A minibinder on the Perlucin-like protein of Branchiostoma, one mutation at a time

Let me start with an arginine. It sits in a loop on the target, a Perlucin-like protein from Branchiostoma, and it carries a full positive charge at the edge of a surface made mostly of tyrosine, threonine, serine and small residues. A binder here has to answer that charge and also cover the quieter ground beside it.

The target sequence was this: MQTVSAATCPDGYMKYREVCYKAFDTYKTFSESAEICRSDGGTLAMPRDAGINAFLYSLTTTLGSNDDFWFGLHDQRQEGKWTWMDDTALGTGNYTAWAADQPNSYKGEEDCALLHTGWYDYPCQEKEGFFCQVIP

The starting binder, a minibinder of 91 residues, was this: MSERMKKVLQTLIERAKKMENVEVWEDIDEDGNPIVVLRMTEEAFLFFKELLFQIKKEMGLSNEEFAEFLQLVLSRAELDENGNEVLKILQ

Backbone model:
Amino acid sequence: MQTVSAATCPDGYMKYREVCYKAFDTYKTFSESAEICRSDGGTLAMPRDAGINAFLYSLTTTLGSNDDFWFGLHDQRQEGKWTWMDDTALGTGNYTAWAADQPNSYKGEEDCALLHTGWYDYPCQEKEGFFCQVIP
Amino acid sequence: MSERMKKVLQTLIERAKKMENVEVWEDIDEDGNPIVVLRMTEEAFLFFKELLFQIKKEMGLSNEEFAEFLQLVLSRAELDENGNEVLKILQ
């Protein structure tokens, strides 16, 4: 992938480390959010390291929002086995930013991950903001 | 770029020079434009992100101005071979 400065992000997306990101403050379920990201040519964002996680958090500030935002991590296929949107597992020793006592798998429900000030698991049918990523 | 945003960027650069584990130097990009380069460890970058928010608060940046500021500071970010964050800011 050879980038030139003209390899630009879609409207409203901001570039960081050759990936375009956007925070949406419209309230959607996890699956609705994923579908919107796909329609933009991307996926829910995958903050695999502290830099990406901090960048996503800063995007919420550009919206003036302190809401919760879905990102692309879930355990819908197997409770307790967290998987990124590209079907790779969240492995032992990988970066995480779970808030204290998280994930807690409320009442054994399959959960999806959202960012508040740290990562929380939440029922996937709840409506929240979300982050998308697109590779330009 | 507005004169206000130039002052915001200069404030950031001057404070970054004082941070632990942050190197700052002037350079020329591949197109011949003068830039300031910041290189920092992953840990330092997290503190640097706090500095961005501090500047937003101290200089009264609107959310729209903060978005422009982030774009100017972070849009050319790269990781070097040692995992350090490298930022390139047009002057």

That arginine is Arg17. In the starting model, the binder's Glu85 formed a salt bridge with it and a hydrogen bond to its neighbor, the target's Tyr16. Two binder helices covered the rest. From helix 2, Phe45 lay against Tyr16 and Gly51, and Phe53 against Tyr57, Ser58 and Thr61. From helix 3, Leu70 met Met14 and Ser58, and Leu74 met Phe55. All of this, structures and changes in binding alike, was computed, not measured, so whether any of these designs really binds is unknown.

The first variant carried Phe53Gln, in helix 2. Phe53 had rested on the target's Tyr57, Ser58 and Thr61. Following Phe53Gln, this binder was predicted to bind the target more tightly, and the mutation was kept. Gln53 now made a hydrogen bond to Thr61, though Lys56 lost its own contact there. Probably a polar side chain suited the hydroxyl-bearing Ser58 and Thr61 better than a purely greasy ring.

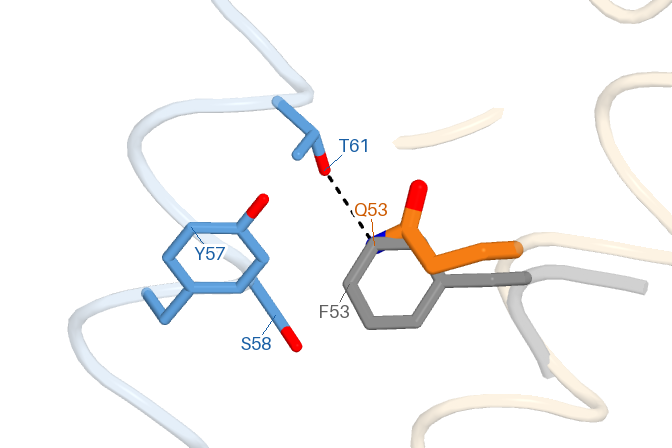
Phe53Gln in close-up, with the old side chain in gray, the new one in orange and the target's Tyr57, Ser58 and Thr61 in blue. Throughout, dashed lines are the polar contacts of just the one model drawn; the text goes by what most predictions agree on, which may be fewer bonds.

The next variant carried Glu85Asp, at the residue that held Arg17 and Tyr16. Glu85Asp was predicted to make the binder a far looser one than the best design so far, so Glu85 stayed. The model did not settle on a trustworthy pose, so there were no new contacts to read. Aspartate has the same charge on a shorter side chain, and reach may have been the trouble.

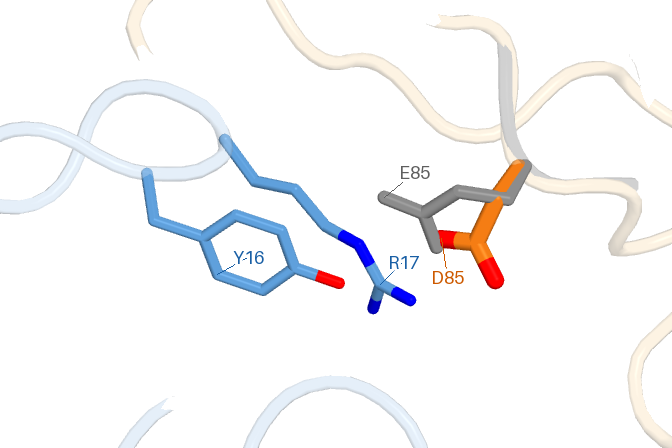
Glu85Asp laid onto the earlier design's pose, with the target's Tyr16 and Arg17.

Then came Gln53Asn, at the position that had just changed, where Gln53 bonded to Thr61. The binder with Gln53Asn was expected to bind the target less avidly than the best design so far, and Gln53 was retained. Asn53 held no lasting contact with the target, although Lys56 touched Thr61 again. Asparagine offers the same amide on a shorter side chain, which likely fell short.

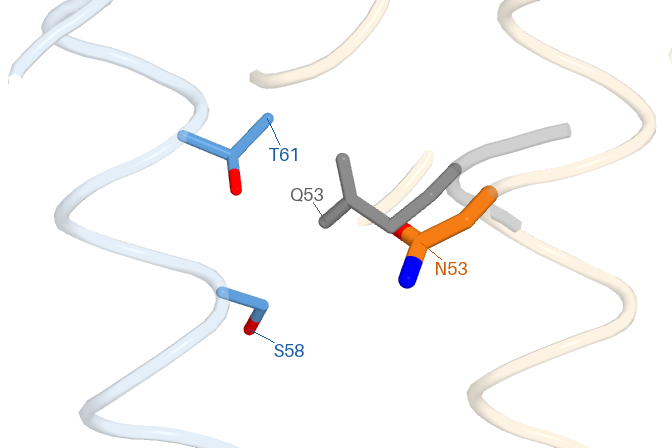
Gln53Asn in close-up, with the target's Ser58 and Thr61.

Glu42Phe was also in helix 2. Glu42 had made a hydrogen bond to the backbone of the target's Ala50 and lain against that residue. Following Glu42Phe, this binder was predicted to bind the target much less tightly, and the mutation was dropped. No reliable pose emerged. Phenylalanine's side chain cannot make that hydrogen bond, and it is bulkier, so either could have contributed.

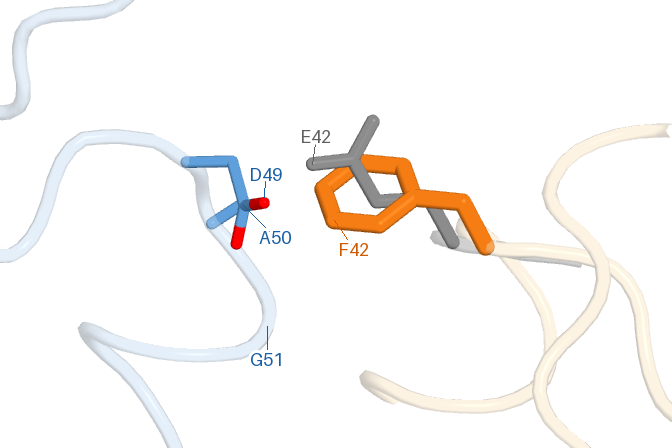
Glu42Phe in close-up, with the target's Asp49, Ala50 and Gly51.

Lys56Pro came next, still in helix 2, where Lys56 only grazed Thr61. Lys56Pro likely made the binder a far looser one, by prediction, and Lys56 remained. Again the modelled complex was too uncertain to interpret. So slight a contact can hardly explain so large a loss; more likely proline, a poor fit inside a helix, disturbed the helix itself.

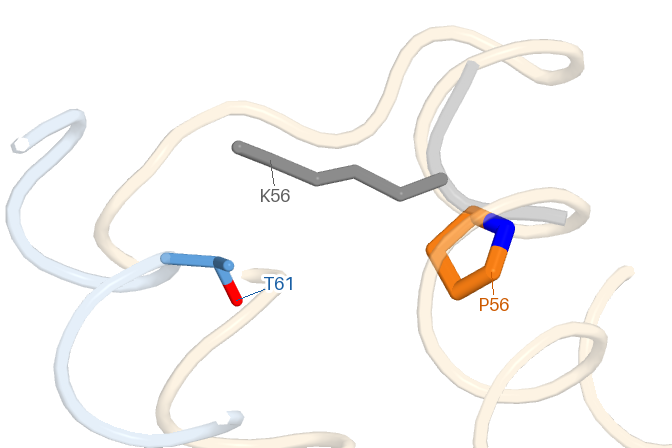
Lys56Pro laid onto the earlier design's pose, with the target's Thr61.

On helix 3, the next variant carried Ala67Arg. Ala67 had touched only the target's Thr62. The binder with Ala67Arg was predicted to bind the target more avidly than the best design so far, and it became the new best. Arg67 made a hydrogen bond to the backbone of Gly12 and lay along Met14 and Thr62. A long side chain with a polar end could plausibly do both, where alanine could not.

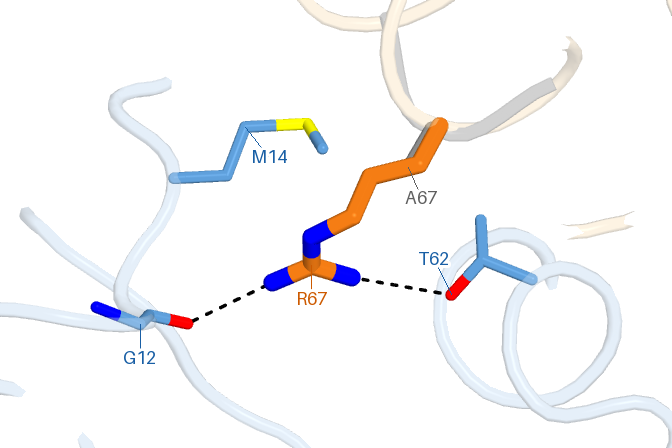
Ala67Arg in close-up, with the target's Gly12, Met14 and Thr62.

Then two mutations together, Lys56Pro/Leu74Phe. Lys56 still grazed Thr61, and Leu74, in helix 3, sat against Phe55. Following Lys56Pro/Leu74Phe, this binder was predicted to bind the target far less tightly, and neither mutation was kept. Phe74 reached both Tyr16 and Phe55, and Gln53 gained a hydrogen bond to Ser58, but Phe45 lost Tyr16 and Pro56 touched nothing steadily. The proline had looked just as costly alone, so it is the likelier culprit; what Phe74 did by itself stays open.

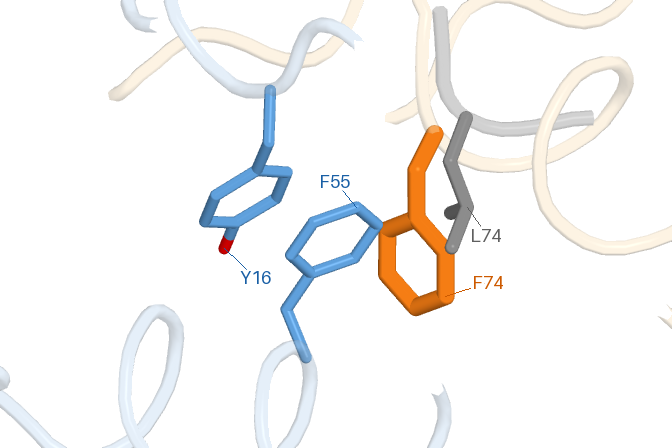
Leu74Phe in close-up, with the target's Tyr16 and Phe55.

Leu74Met took up the same position, with Leu74 again against Phe55. Leu74Met likely made the binder neither tighter nor looser, by prediction, and Leu74 was left in place. Met74 touched Tyr16 as well as Phe55, and Leu70 also reached Phe55. One flexible, greasy side chain had replaced another of similar size, which may be why little changed.

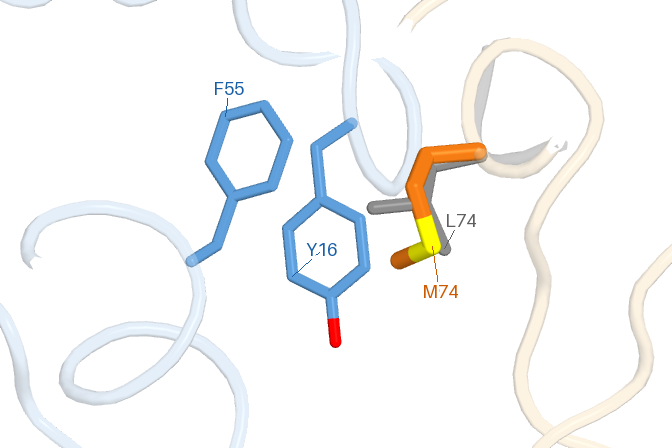
Leu74Met in close-up, with the target's Tyr16 and Phe55.

Leu74Glu put a charge at that spot beside Phe55. The binder with Leu74Glu was expected to bind the target about as avidly as the best design so far, so Leu74 stayed. Glu74 still lay against Phe55, and Lys49 gained a hydrogen bond to Ser58. Perhaps that new bond made up for the lost greasy contact.

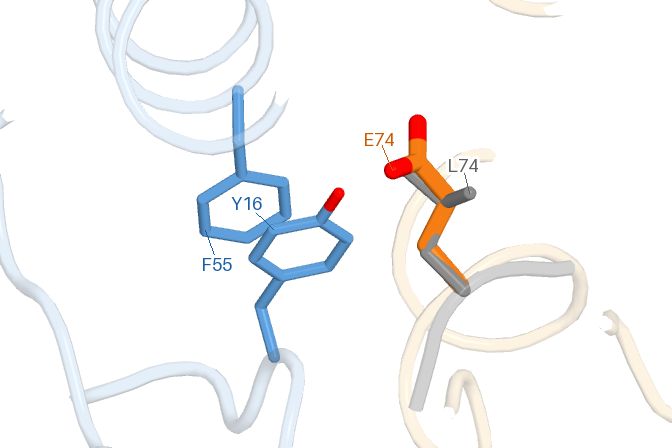
Leu74Glu in close-up, with the target's Tyr16 and Phe55.

The next variant carried Leu70Trp/Leu74Phe. Leu70 had covered Met14 and Ser58, and Leu74 had covered Phe55. Following Leu70Trp/Leu74Phe, this binder was predicted to bind the target much less tightly, and both leucines were kept. The pose could not be trusted. Two larger rings on one helix face may have been too much bulk, but the pair cannot be split into separate effects.

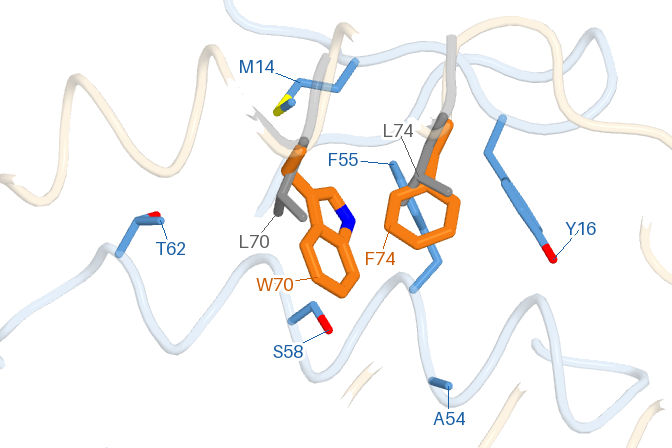
Leu70Trp/Leu74Phe in close-up, with the target's Met14, Tyr16, Ala54, Phe55, Ser58 and Thr62.

Leu74Ile was the next change beside Phe55. Leu74Ile likely made the binder a looser one than the best design so far, by prediction, and it was not carried on. Yet Ile74 touched Tyr16 and Phe55, and Leu70 reached Phe55, just as with methionine. The contacts do not explain the difference.

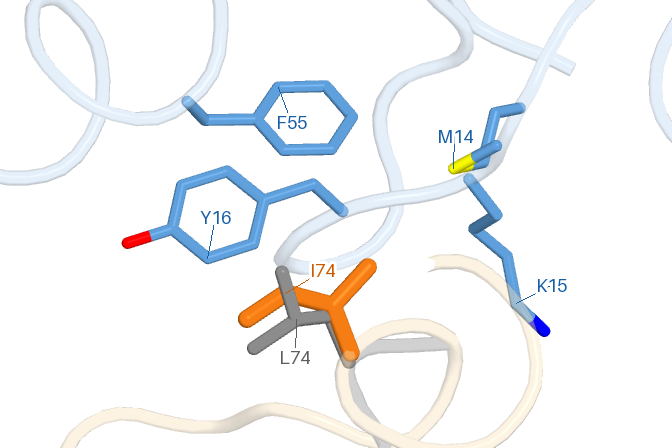
Leu74Ile in close-up, with the target's Met14, Lys15, Tyr16 and Phe55.

In helix 2, Leu46Met changed a residue resting on the target's Ala50. The binder with Leu46Met was predicted to bind the target as avidly as the best design so far, so Leu46 remained. Met46 rested on Ala50 too, a like-for-like exchange of greasy side chains.

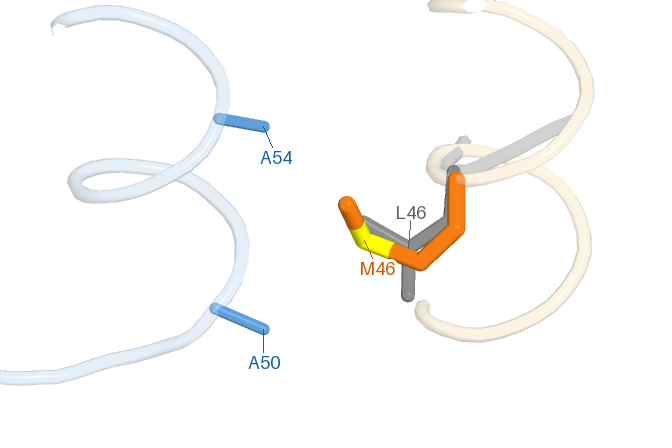
Leu46Met in close-up, with the target's Ala50 and Ala54.

Next was Phe45Tyr/Glu78Gln. Phe45 lay on Tyr16 and Gly51; Glu78, in a strand, had no steady contact. Following Phe45Tyr/Glu78Gln, this binder was predicted to bind the target as tightly as the best design so far, and neither mutation was adopted. Tyr45 kept both contacts and added a hydrogen bond to Tyr16, Gln78 came only faintly near the target's Glu18, and Glu42 rested on Ala50. Nothing in those contacts says why the added bond brought no predicted gain.

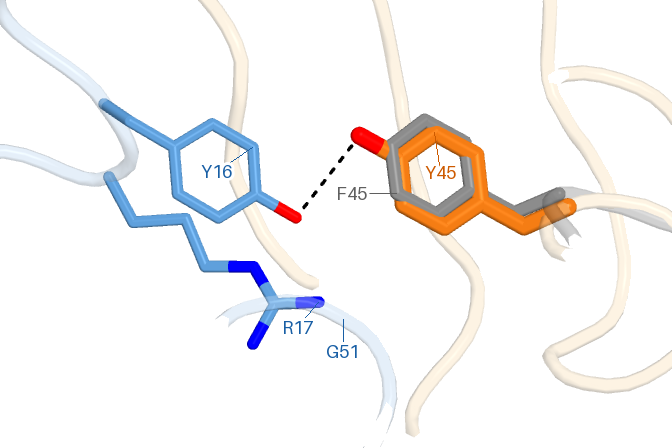
Phe45Tyr in close-up, with the target's Tyr16, Arg17 and Gly51.

Leu46Met returned in Leu46Met/Gln53Tyr. Leu46 touched Ala50, and Gln53 bonded to Thr61. Leu46Met/Gln53Tyr likely made the binder a tighter one, by prediction, and both mutations were carried forward. Met46 now met Ala50 and Ala54, Tyr53 covered Ser58 and Thr61, and Lys56 touched Thr61, while Phe66 let go of Thr62. Since Leu46Met alone had changed little, Tyr53 probably mattered, by itself or with Met46; it offers a broad ring plus a hydroxyl.

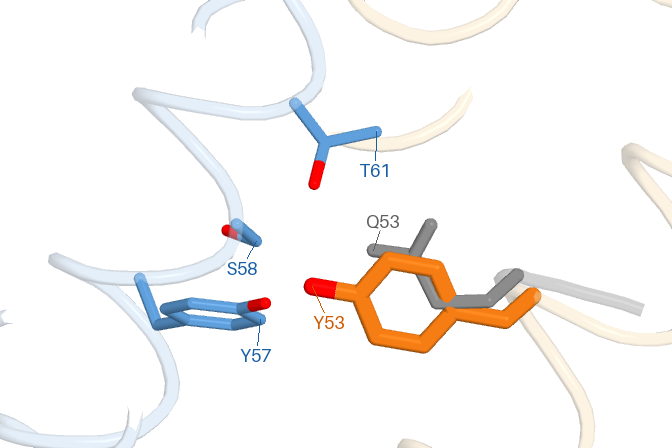
Gln53Tyr in close-up, with the target's Tyr57, Ser58 and Thr61.

Lys49Tyr/Ala77Tyr followed. Lys49 had rested on Ala54, and Ala77, in a loop, on Tyr16. The binder with Lys49Tyr/Ala77Tyr was expected to bind the target far less avidly than the best design so far, and both original residues stayed. No dependable pose came out. Crowding is a fair guess, particularly where alanine had been, but the two were never tested apart.

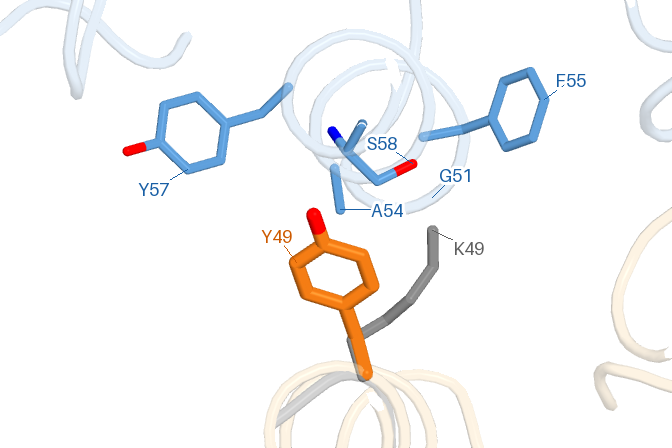
Lys49Tyr laid onto the earlier design's pose, with the target's Gly51, Ala54, Phe55, Tyr57 and Ser58.

Glu85Asp was then made again, now on the improved binder, where Glu85 still held Tyr16 and Arg17. Following Glu85Asp, this binder was predicted to bind the target less tightly, and Glu85 was kept. This time the pose was readable: Asp85 kept the hydrogen bond and the salt bridge but no longer lay against Tyr16, and Glu78 came near the target's Glu18, like charge facing like. The shorter side chain probably covered less of the tyrosine.

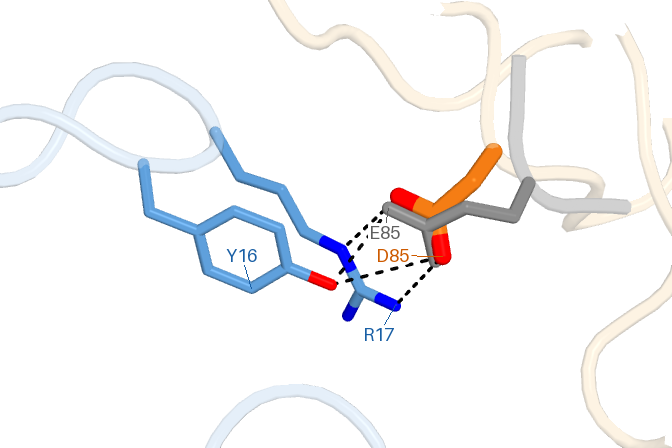
Glu85Asp in close-up, with the target's Tyr16 and Arg17.

The best design overall was therefore the one with Leu46Met, Phe53Tyr and Ala67Arg relative to the start, and its predicted binding was far better than the starting binder's. Its sequence was this: MSERMKKVLQTLIERAKKMENVEVWEDIDEDGNPIVVLRMTEEAFMFFKELLYQIKKEMGLSNEEFREFLQLVLSRAELDENGNEVLKILQ

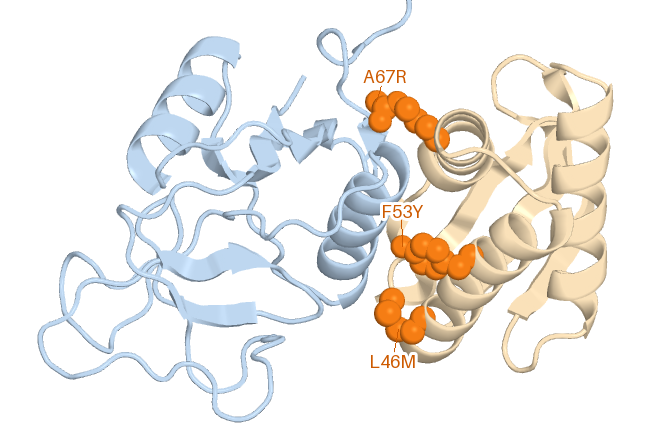
The whole final complex, with the target in pale blue, the binder in pale orange and the side chains that differ from the start as orange spheres.

So what does this target want from a binder? The predictions favor a glutamate at 85, long enough to pair with Arg17 and still cover Tyr16; aspartate fell short twice. At 53, facing Ser58 and Thr61, they favor a side chain with both reach and some polarity: glutamine over phenylalanine or asparagine, and then tyrosine, though that last step came along with Met46. At 67 they favor a long arginine that reaches Gly12 and Met14. Position 46 wants a greasy side chain against Ala50, leucine or methionine, and an aromatic ring at 45 suits Tyr16. Position 74, by Phe55, was tolerant of leucine, methionine and glutamate but not of isoleucine. What the predictions advise against is proline at 56, and phenylalanine at 42 in place of a glutamate that bonds to Ala50. They also urge caution about adding large rings at 70 and 74 together, or at 49 and 77 together, since neither pair was ever separated.